# Meeting a Greasy Helical Patch Edged with Positive Charge

A useful binder must cover oily surface without mishandling the charges around it. That is the problem posed by ribosomal protein L7Ae from Lachnospiraceae, a member of a well-known family of RNA-binding proteins. The site studied here is mostly helical: isoleucine, leucine and alanine side chains sit close to arginines and lysines, with small polar residues between them.

The binder is a nanobody, a single antibody domain that makes contact through three variable loops (CDR1, CDR2 and CDR3) and, here, part of its framework. Every structure and every outcome below is a model's prediction; nothing was measured in a laboratory.

Target sequence: MQNRTISMIGIAAKAGKVVSGEFSTEKAIKEFKAYLVIVAKDASDNTKKKFKNSTDFYKVKYVELFDKDELGRCIGKEFRASIAVTDENLANAILKTID

Starting nanobody: QVQLVESGGGLVQAGGSLRLSCTASGRTSSINAMAWFRQAPGKEREFLATVINDTPEAYYMDSVKGRFTISRDKGKNTVYLQMDSLKPEDTAVYYCTAVGSGPVIQFYWGQGTQVTVSS

Predicted structure:
């Protein structure tokens, strides 16, 4: 379950369909390129509020999953508080692994 | 360590079909997903399709949906890519990948197999 989710996010990253970091995630949302936003459970309350509001306004799916260390490692990076998945098929595939 | 060996590439006429195979060996019990990518000359590597262990579902990019089919033989640790209605723009090196479980995500890559589609 968690391994399948990690693997699917990693595939999306290798496919070039993930952006990460607060600025890039918000930009992808506002440009209508994001189909799924994942925010780390240990992200700050301000970060969570920001992305809850943005994804609600732009009608993008929002989930909180993993800690920052795990989320960064899924995409081959250091700590990451947020990512956006920029392909609809891969976003749906990731969501199916979450249940 | 996981090793991946692709086969089945070659030269084919437009409109034709090929079936690629990829067999995993080594610590294959740690593999969570297998996928196909391709890279045409001068272009970035492109994801095509994947299957995830323990689910019958396959996922496809729009560029190949309806023409390519990914499938898996769990008993042989083998994944296949059936490619139908081939076009010259499908010419590329096709790579098999495997995603391993563990505290750090691991990606394993095959050496690739050339597919050339003539017009």
């Amino acid at each position: 379950m968690q391994n399948r989710t990690i693997s699917m996010i990693g595939i999306a990253a290798k496919a070039g369909k993930v952006v990460s970091g607060e600025f890039s995630t918000e930009k992808a949302i506002k440009e209508f390129k994001a189909y799924l936003v994942i925010v780390a459970k240990d992200a700050s309350d301000n970060t969570k509020k920001k992305f809850k509001n943005s994804t609600d306004f732009y009608k993008v799916k929002y989930v909180e999953l993993f800690d920052k260390d795990e989320l960064g490692r899924c995409i081959g990076k250091e700590f990451r508080a947020s990512i956006a998945v920029t392909d609809e098929n891969l976003a749906n595939a990731i969501l199916k692994t979450i249940d | 360590q996981v090793q991946l060996v692709e086969s089945g590439g070659g030269l084919v006429q437009a409109g034709g079909s090929l079936r690629l195979s990829c067999t995993a060996s080594g610590r294959t019990s740690s593999i969570n997903a297998m996928a196909w990518f391709r890279q045409a000359p001068g272009k970035e590597r492109e994801f095509l399709a994947t299957v995830i262990n323990d689910t019958p579902e396959a996922y496809y990019m729009d560029s190949v949906k309806g023409r390519f089919t990914i499938s898996r033989d769990k008993g042989k640790n083998t994944v296949y890519l059936q490619m139908d209605s081939l076009k010259p723009e499908d010419t590329a090196v096709y790579y098999c990948t495997a995603v391993g479980s563990g505290p750090v995500i691991q990606f394993y890559w095959g050496q690739g197999t050339q597919v050339t589609v003539s017009s």

Residues are numbered sequentially along each chain, so the nanobody numbers follow no antibody scheme. In the starting model, the binder's Phe37, Phe47 and Phe107 cover the target's Ile11 and Lys14 region. Its Ile52 meets Arg4 and Met8, Val99 meets Ser7 and Ile11, and Ile105 meets Ile6 and Cys74. This design is the first baseline.

## 1. A33G and I105V

This pair, in CDR1 and CDR3, ranks level with the baseline, which stays. Ala33 only grazes the target's Ser7 and Ile11, and Gly33 has no steady contact. Val105 keeps Ile105's contacts with Ile6 and Cys74 and adds Gly10. Both replacements are small changes in size, which may be why little shifts.

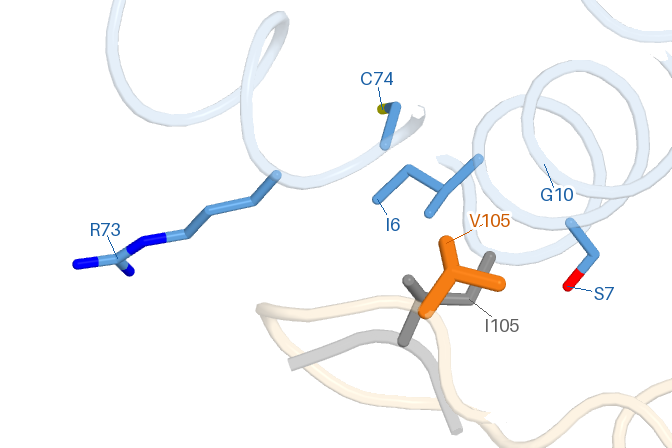
Close-up of I105V, with the old side chain in gray, the new one in orange and target residues, including Ile6, Gly10 and Cys74, in blue. Dashes in these pictures mark polar contacts in a single prediction; only those that persist from model to model count as bonds in the text.

## 2. A33Y and T55Q

These CDR1 and CDR2 replacements also rank level, so the baseline stays. Tyr33 reaches much more of the target than Ala33: it lies against Arg4, Ser7, Met8 and Ile11, and its side chain hydrogen-bonds to Arg4's backbone. Gln55, like Thr55, only brushes Arg4. Elsewhere, Pro103 loses its backbone hydrogen bond to Arg73, which may offset part of the gain.

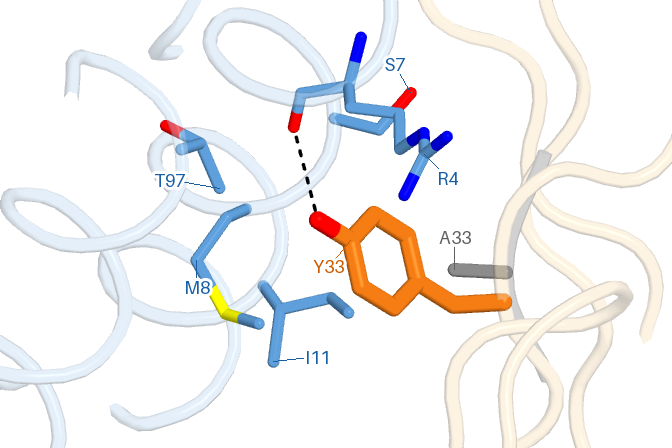
Close-up of A33Y, with target residues Arg4, Ser7, Met8 and Ile11.

## 3. I52D and I105L

Changing CDR2 and CDR3 together brings no predicted change, and the baseline stays. Asp52 gives up Ile52's contact with Met8 but keeps Arg4 and forms a salt bridge with it. Leu105 holds the same Ile6 and Cys74 contacts as Ile105. The new charge pairing may compensate for the lost oily contact.

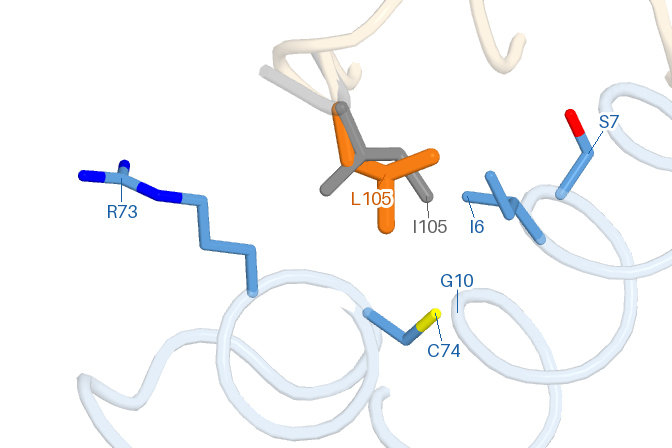
Close-up of I105L, with target residues Ile6, Gly10, Arg73 and Cys74.

## 4. I52M and V99K

This pair is predicted to bind far worse, and the baseline stays. In the baseline, Ile52 covers Arg4 and Met8, while Val99 in CDR3 rests against Ser7 and Ile11. The model finds no dependable placement for the new version, so its contacts cannot be compared. Lys99 would put a charge where Val99 met oily Ile11, a plausible problem, but I52M could share the blame.

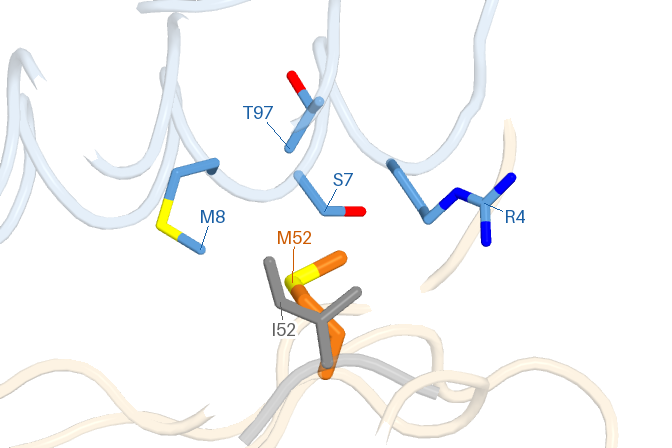
Close-up of I52M, with target residues Arg4, Ser7 and Met8.

## 5. Y59R and F107L

The double replacement ranks far lower than the baseline, which stays. Tyr59, in CDR2, sits against Ala93; Phe107, in CDR3, covers Gly10, Ile11 and Lys14. Again the model does not settle on a reliable pose. Leu107 is still oily but lacks an aromatic ring, which may matter here, though the trial cannot separate that from the effect of Arg59.

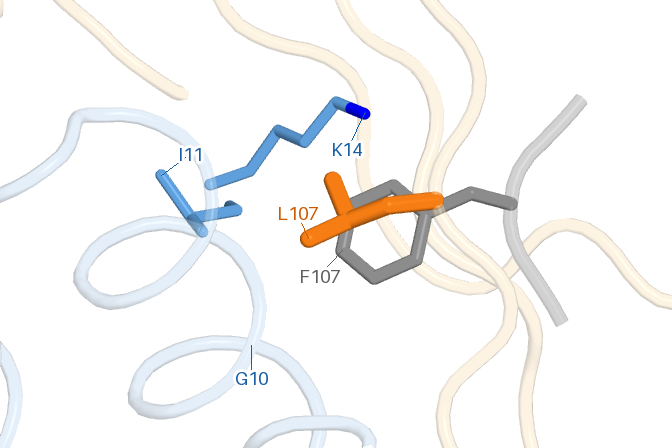
Close-up of F107L, with target residues Gly10, Ile11 and Lys14.

## 6. D54Y and P103Y

These two replacements rank level with the baseline, and it stays. In CDR2, neither Asp54 nor Tyr54 has a steady contact. In CDR3, Pro103's backbone hydrogen bond to Arg73 disappears, but Tyr103's side chain rests against that same arginine. One contact may simply stand in for the other.

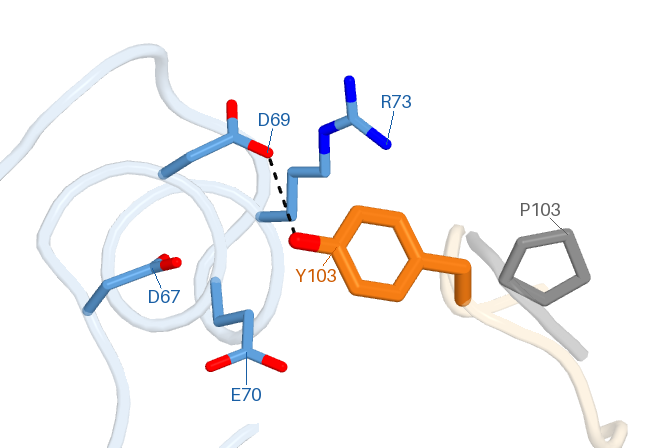
Close-up of P103Y, with target residues Asp67, Asp69, Glu70 and Arg73.

## 7. N32Y and D54I

Together these replacements underperform the baseline in silico, so it stays. Tyr32, in CDR1, makes firmer contact with Asn3 than Asn32, which only skims Asn3 and Ser7. Ile54 touches nothing steadily, as Asp54 did before it. Phe47 loses Ala15 while Phe37 gains Ile11. These contacts do not clearly explain the drop.

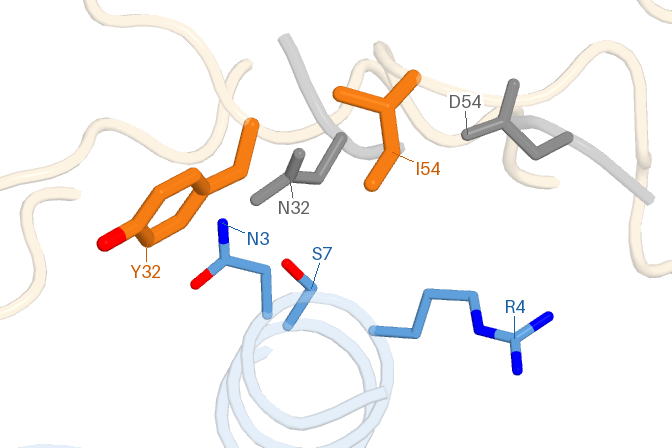
Close-up of N32Y and D54I, with target residues Asn3, Arg4 and Ser7.

## 8. N32D and F107Y

This version is predicted to bind worse, and the baseline stays. Asp32 gains a hydrogen bond and closer contact with Ser7. Tyr107 keeps Gly10 and Lys14 and adds a side-chain hydrogen bond to Gly10's backbone, but it loses Ile11. The added polarity may suit this oily spot less well, though Asp32 could also contribute.

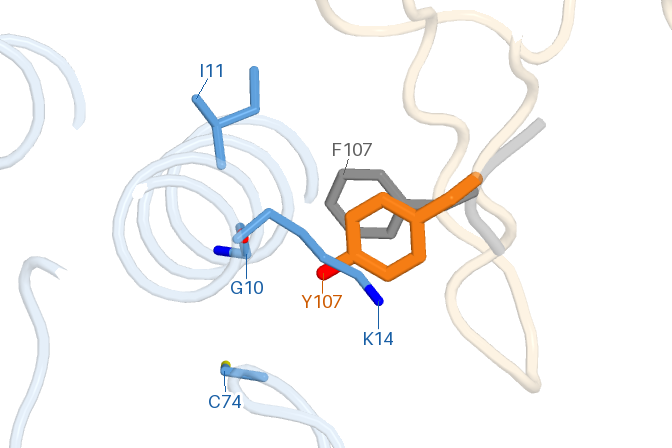
Close-up of F107Y, with target residues Gly10, Ile11, Lys14 and Cys74.

## 9. I52F and P103G

The pair ranks higher and becomes the new baseline. Phe52 keeps Ile52's contacts with Arg4 and Met8, and Gly103 keeps the backbone hydrogen bond to Arg73. Nearby, the unchanged Asp54 now rests against Arg4 and forms a salt bridge with it. That pairing of opposite charges may help, although it also appeared in trial 2 without a gain. The two replacements cannot be credited separately.

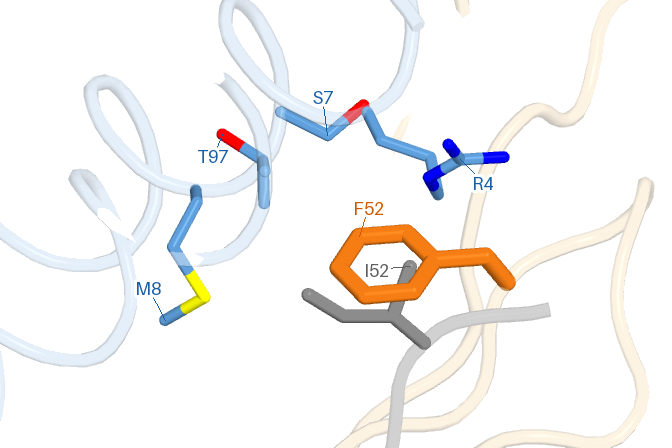
Close-up of I52F, with target residues Arg4, Ser7 and Met8.

## 10. S101W and V104G

These CDR3 replacements outperform the baseline in silico and are carried forward. Ser101 had no steady contact; Trp101 covers Ile6, Arg73 and Cys74. Gly104, like Val104, only skims Arg73. Ile105 also gains Gly10 and a backbone-to-backbone hydrogen bond with Arg73. The large aromatic side chain probably helps by covering more surface, but V104G came with it.

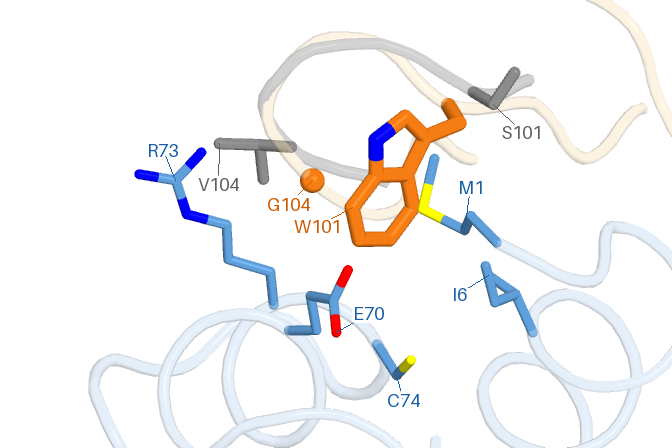
Close-up of S101W and V104G, with target residues Ile6, Arg73 and Cys74.

## 11. W101V and I105L

This combination ranks level, and the baseline stays. Val101 gives up Ile6, Arg73 and Cys74 for Asn3. Leu105 retains Ile6 and Cys74 but loses Gly10, Ile75 and the backbone bond with Arg73. Meanwhile, Asn32's side chain gains hydrogen bonds to Ser7 and Asn3's backbone, which may balance some of the losses.

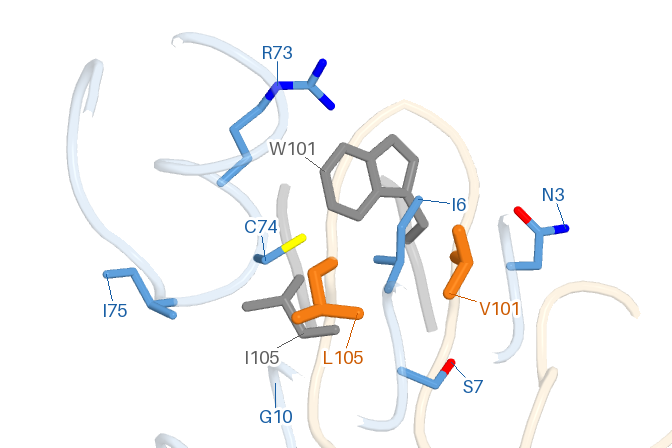
Close-up of W101V and I105L, with target residues Asn3, Ile6, Arg73 and Cys74.

## 12. Y59R and V99T

Here the new version ranks lower than the baseline, which stays. Tyr59 lies against Ala93 and Lys96, whereas Arg59 only skims them. Thr99 holds on to Ser7 but loses Val99's contact with Ile11. Arg59 and Lys96 carry like charges, a likely handicap, and the more polar Thr99 may add to it.

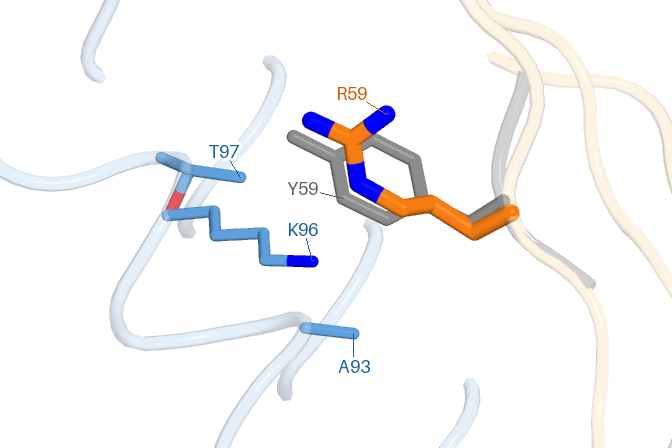
Close-up of Y59R, with target residues Ala93, Lys96 and Thr97.

## 13. N32D and W101A

The two replacements together are predicted to bind worse, so the baseline stays. Asp32 keeps Asn32's contact with Asn3 and adds a hydrogen bond. Ala101 touches Asn3 and Ile6 but loses Arg73 and Cys74, and Gly103's backbone bond to Arg73 also goes. Ala101's small size may cost coverage, yet the small Val101 ranked level in trial 11, so the cause stays open.

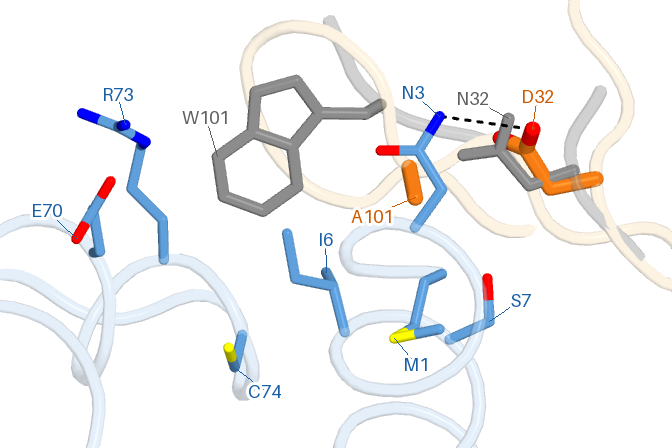
Close-up of N32D and W101A, with target residues Asn3, Ile6, Arg73 and Cys74.

## 14. F52D and G103V

This pair ranks far below the baseline, which stays. Asp52 forms a salt bridge with Arg4 but loses Phe52's contacts with Ser7 and Met8. At the same time, Asp54 loses its own salt bridge with Arg4, so one charge pairing appears to replace another while oily contact is lost. Val103 also lacks Gly103's backbone bond to Arg73, leaving the blame shared.

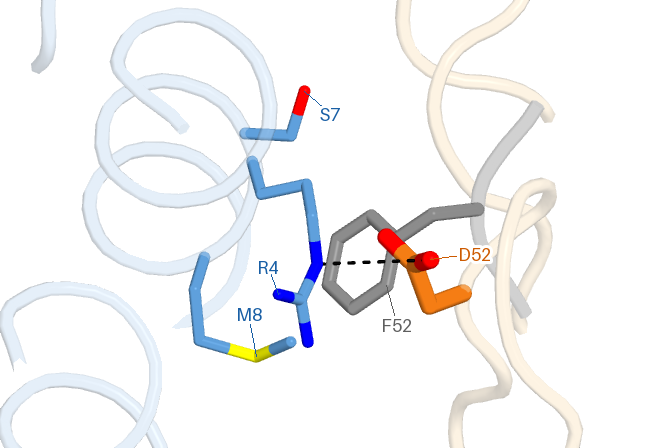
Close-up of F52D, with target residues Arg4, Ser7 and Met8.

## 15. A33N and F107Q

The combination is predicted to bind far worse, and the baseline stays. Asn33 makes only marginal contact with Ser7 and Ile11, much as Ala33 did with Ser7. Gln107 keeps Lys14 but loses Gly10 and Ile11. A polar side chain is a poor substitute for an aromatic ring beside Ile11, which probably contributes, though A33N is not cleared.

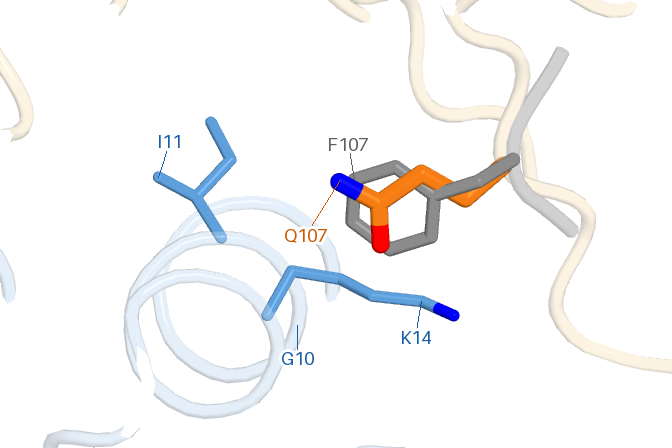
Close-up of F107Q, with target residues Gly10, Ile11 and Lys14.

## 16. N32L and I105L

This pair ranks higher and becomes the new baseline. Leu32 rests against Asn3, as Asn32 did. Leu105 trades Ile6 for Gly76 while keeping Gly10, Cys74, Ile75 and the backbone bond with Arg73. Phe107 loses Gly10, and Trp109 loses Lys14. The contacts do not account for the gain, nor do they show which replacement matters more.

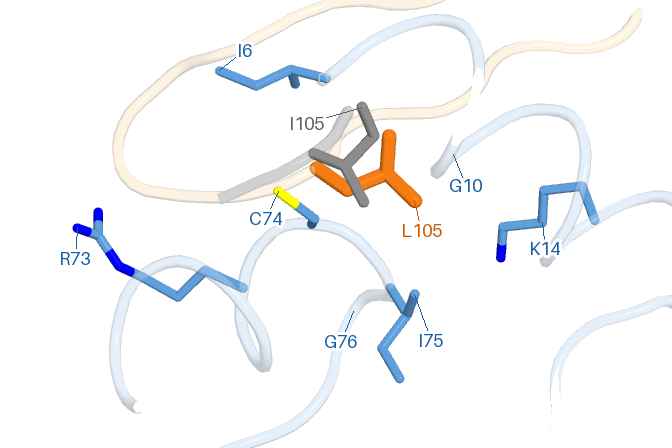
Close-up of I105L, with target residues Gly10, Cys74, Ile75 and Gly76.

## 17. L32N and L105W

The new version underperforms the baseline by a large margin in silico, so the baseline stays. Asn32 only grazes Asn3 and Ser7. Trp105 loses Ile75 and the backbone bond with Arg73, and merely skims Gly10, Cys74 and Gly76. Trp101 also loses Arg73 and Cys74. Trp105 is probably too bulky here, though L32N may add to the damage.

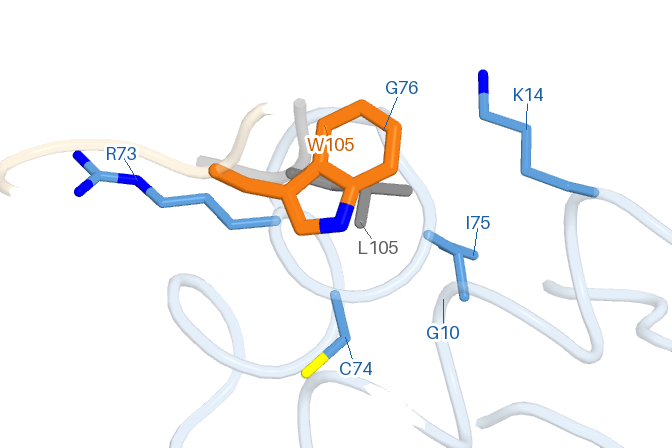
Close-up of L105W, with target residues Gly10, Cys74, Ile75 and Gly76.

## 18. D54R and V99A

Together these replacements rank lower, and the baseline stays. Arg54 loses Asp54's contact and salt bridge with Arg4, as expected for two like charges, although Glu57 forms a salt bridge with Arg4 instead. Ala99 only grazes Ser7 and no longer reaches Ile11. Either loss could contribute.

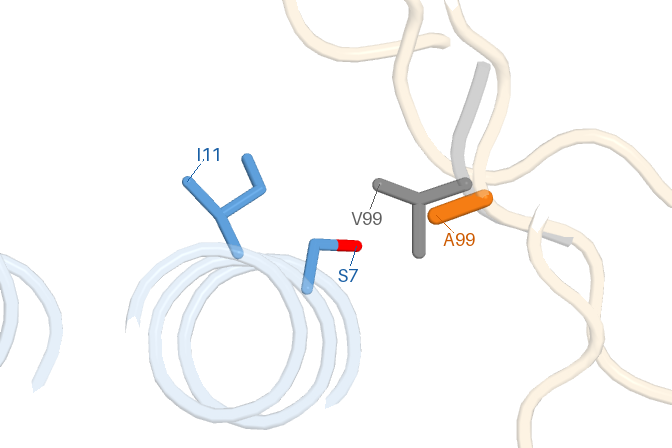
Close-up of V99A, with target residues Ser7 and Ile11.

## 19. D54E and T55Y

This CDR2 pair ranks level with the baseline, which stays. Glu54 keeps the negative charge but loses steady contact with Arg4. Tyr55 rests against Arg4, which Thr55 only brushed. That new contact may make up for the lost salt bridge.

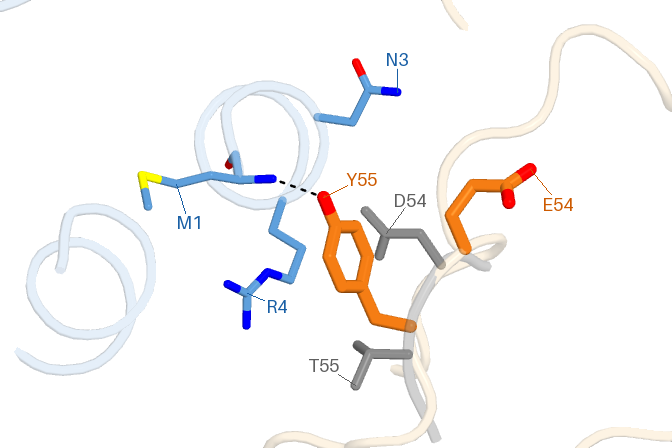
Close-up of D54E and T55Y, with target residues Asn3 and Arg4.

## The best design

The overall best is the design from trial 16. It carries N32L, I52F, S101W, P103G, V104G and I105L, and it is predicted to bind far better than the starting nanobody. The model is confident in its interface.

Final nanobody: QVQLVESGGGLVQAGGSLRLSCTASGRTSSILAMAWFRQAPGKEREFLATVFNDTPEAYYMDSVKGRFTISRDKGKNTVYLQMDSLKPEDTAVYYCTAVGWGGGLQFYWGQGTQVTVSS

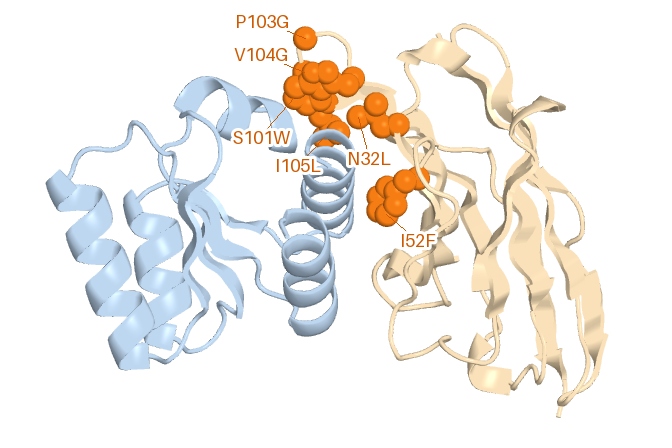
The whole final complex, with the target in pale blue, the binder in pale orange and the side chains that differ from the start as orange spheres.

## What this target wants from a binder

The predictions favor an oily core with carefully placed charge. At binder position 107, they favor phenylalanine against Ile11 and Lys14: leucine, tyrosine and glutamine all came with losses, each alongside another replacement. Position 99 favors valine beside Ser7 and Ile11, since lysine, threonine and alanine all appeared in weaker pairs. Position 59 favors tyrosine near Ala93; arginine there accompanied losses twice.

At position 52, phenylalanine is the favored choice over Arg4 and Met8. Aspartate can pair with Arg4, but it ranked level in one setting and far lower in another. Position 54 can offer a negative charge to Arg4, though the level result with glutamate and Tyr55 suggests that the salt bridge is not essential.

Position 105 suits a mid-sized oily residue: valine and leucine were tolerated or better, while the trial with tryptophan fell sharply. Tryptophan at 101 gives broad cover over Ile6, Arg73 and Cys74, but valine's level result leaves its importance uncertain. Glycine at 103 preserves a backbone bond to Arg73, and leucine at 32 belongs to the best design, though neither was tested alone.

The predictions advise against placing positive charge near Arg4 or Lys96, putting polar groups against Ile11, or assuming that one more hydrogen bond or salt bridge will repay lost oily contact.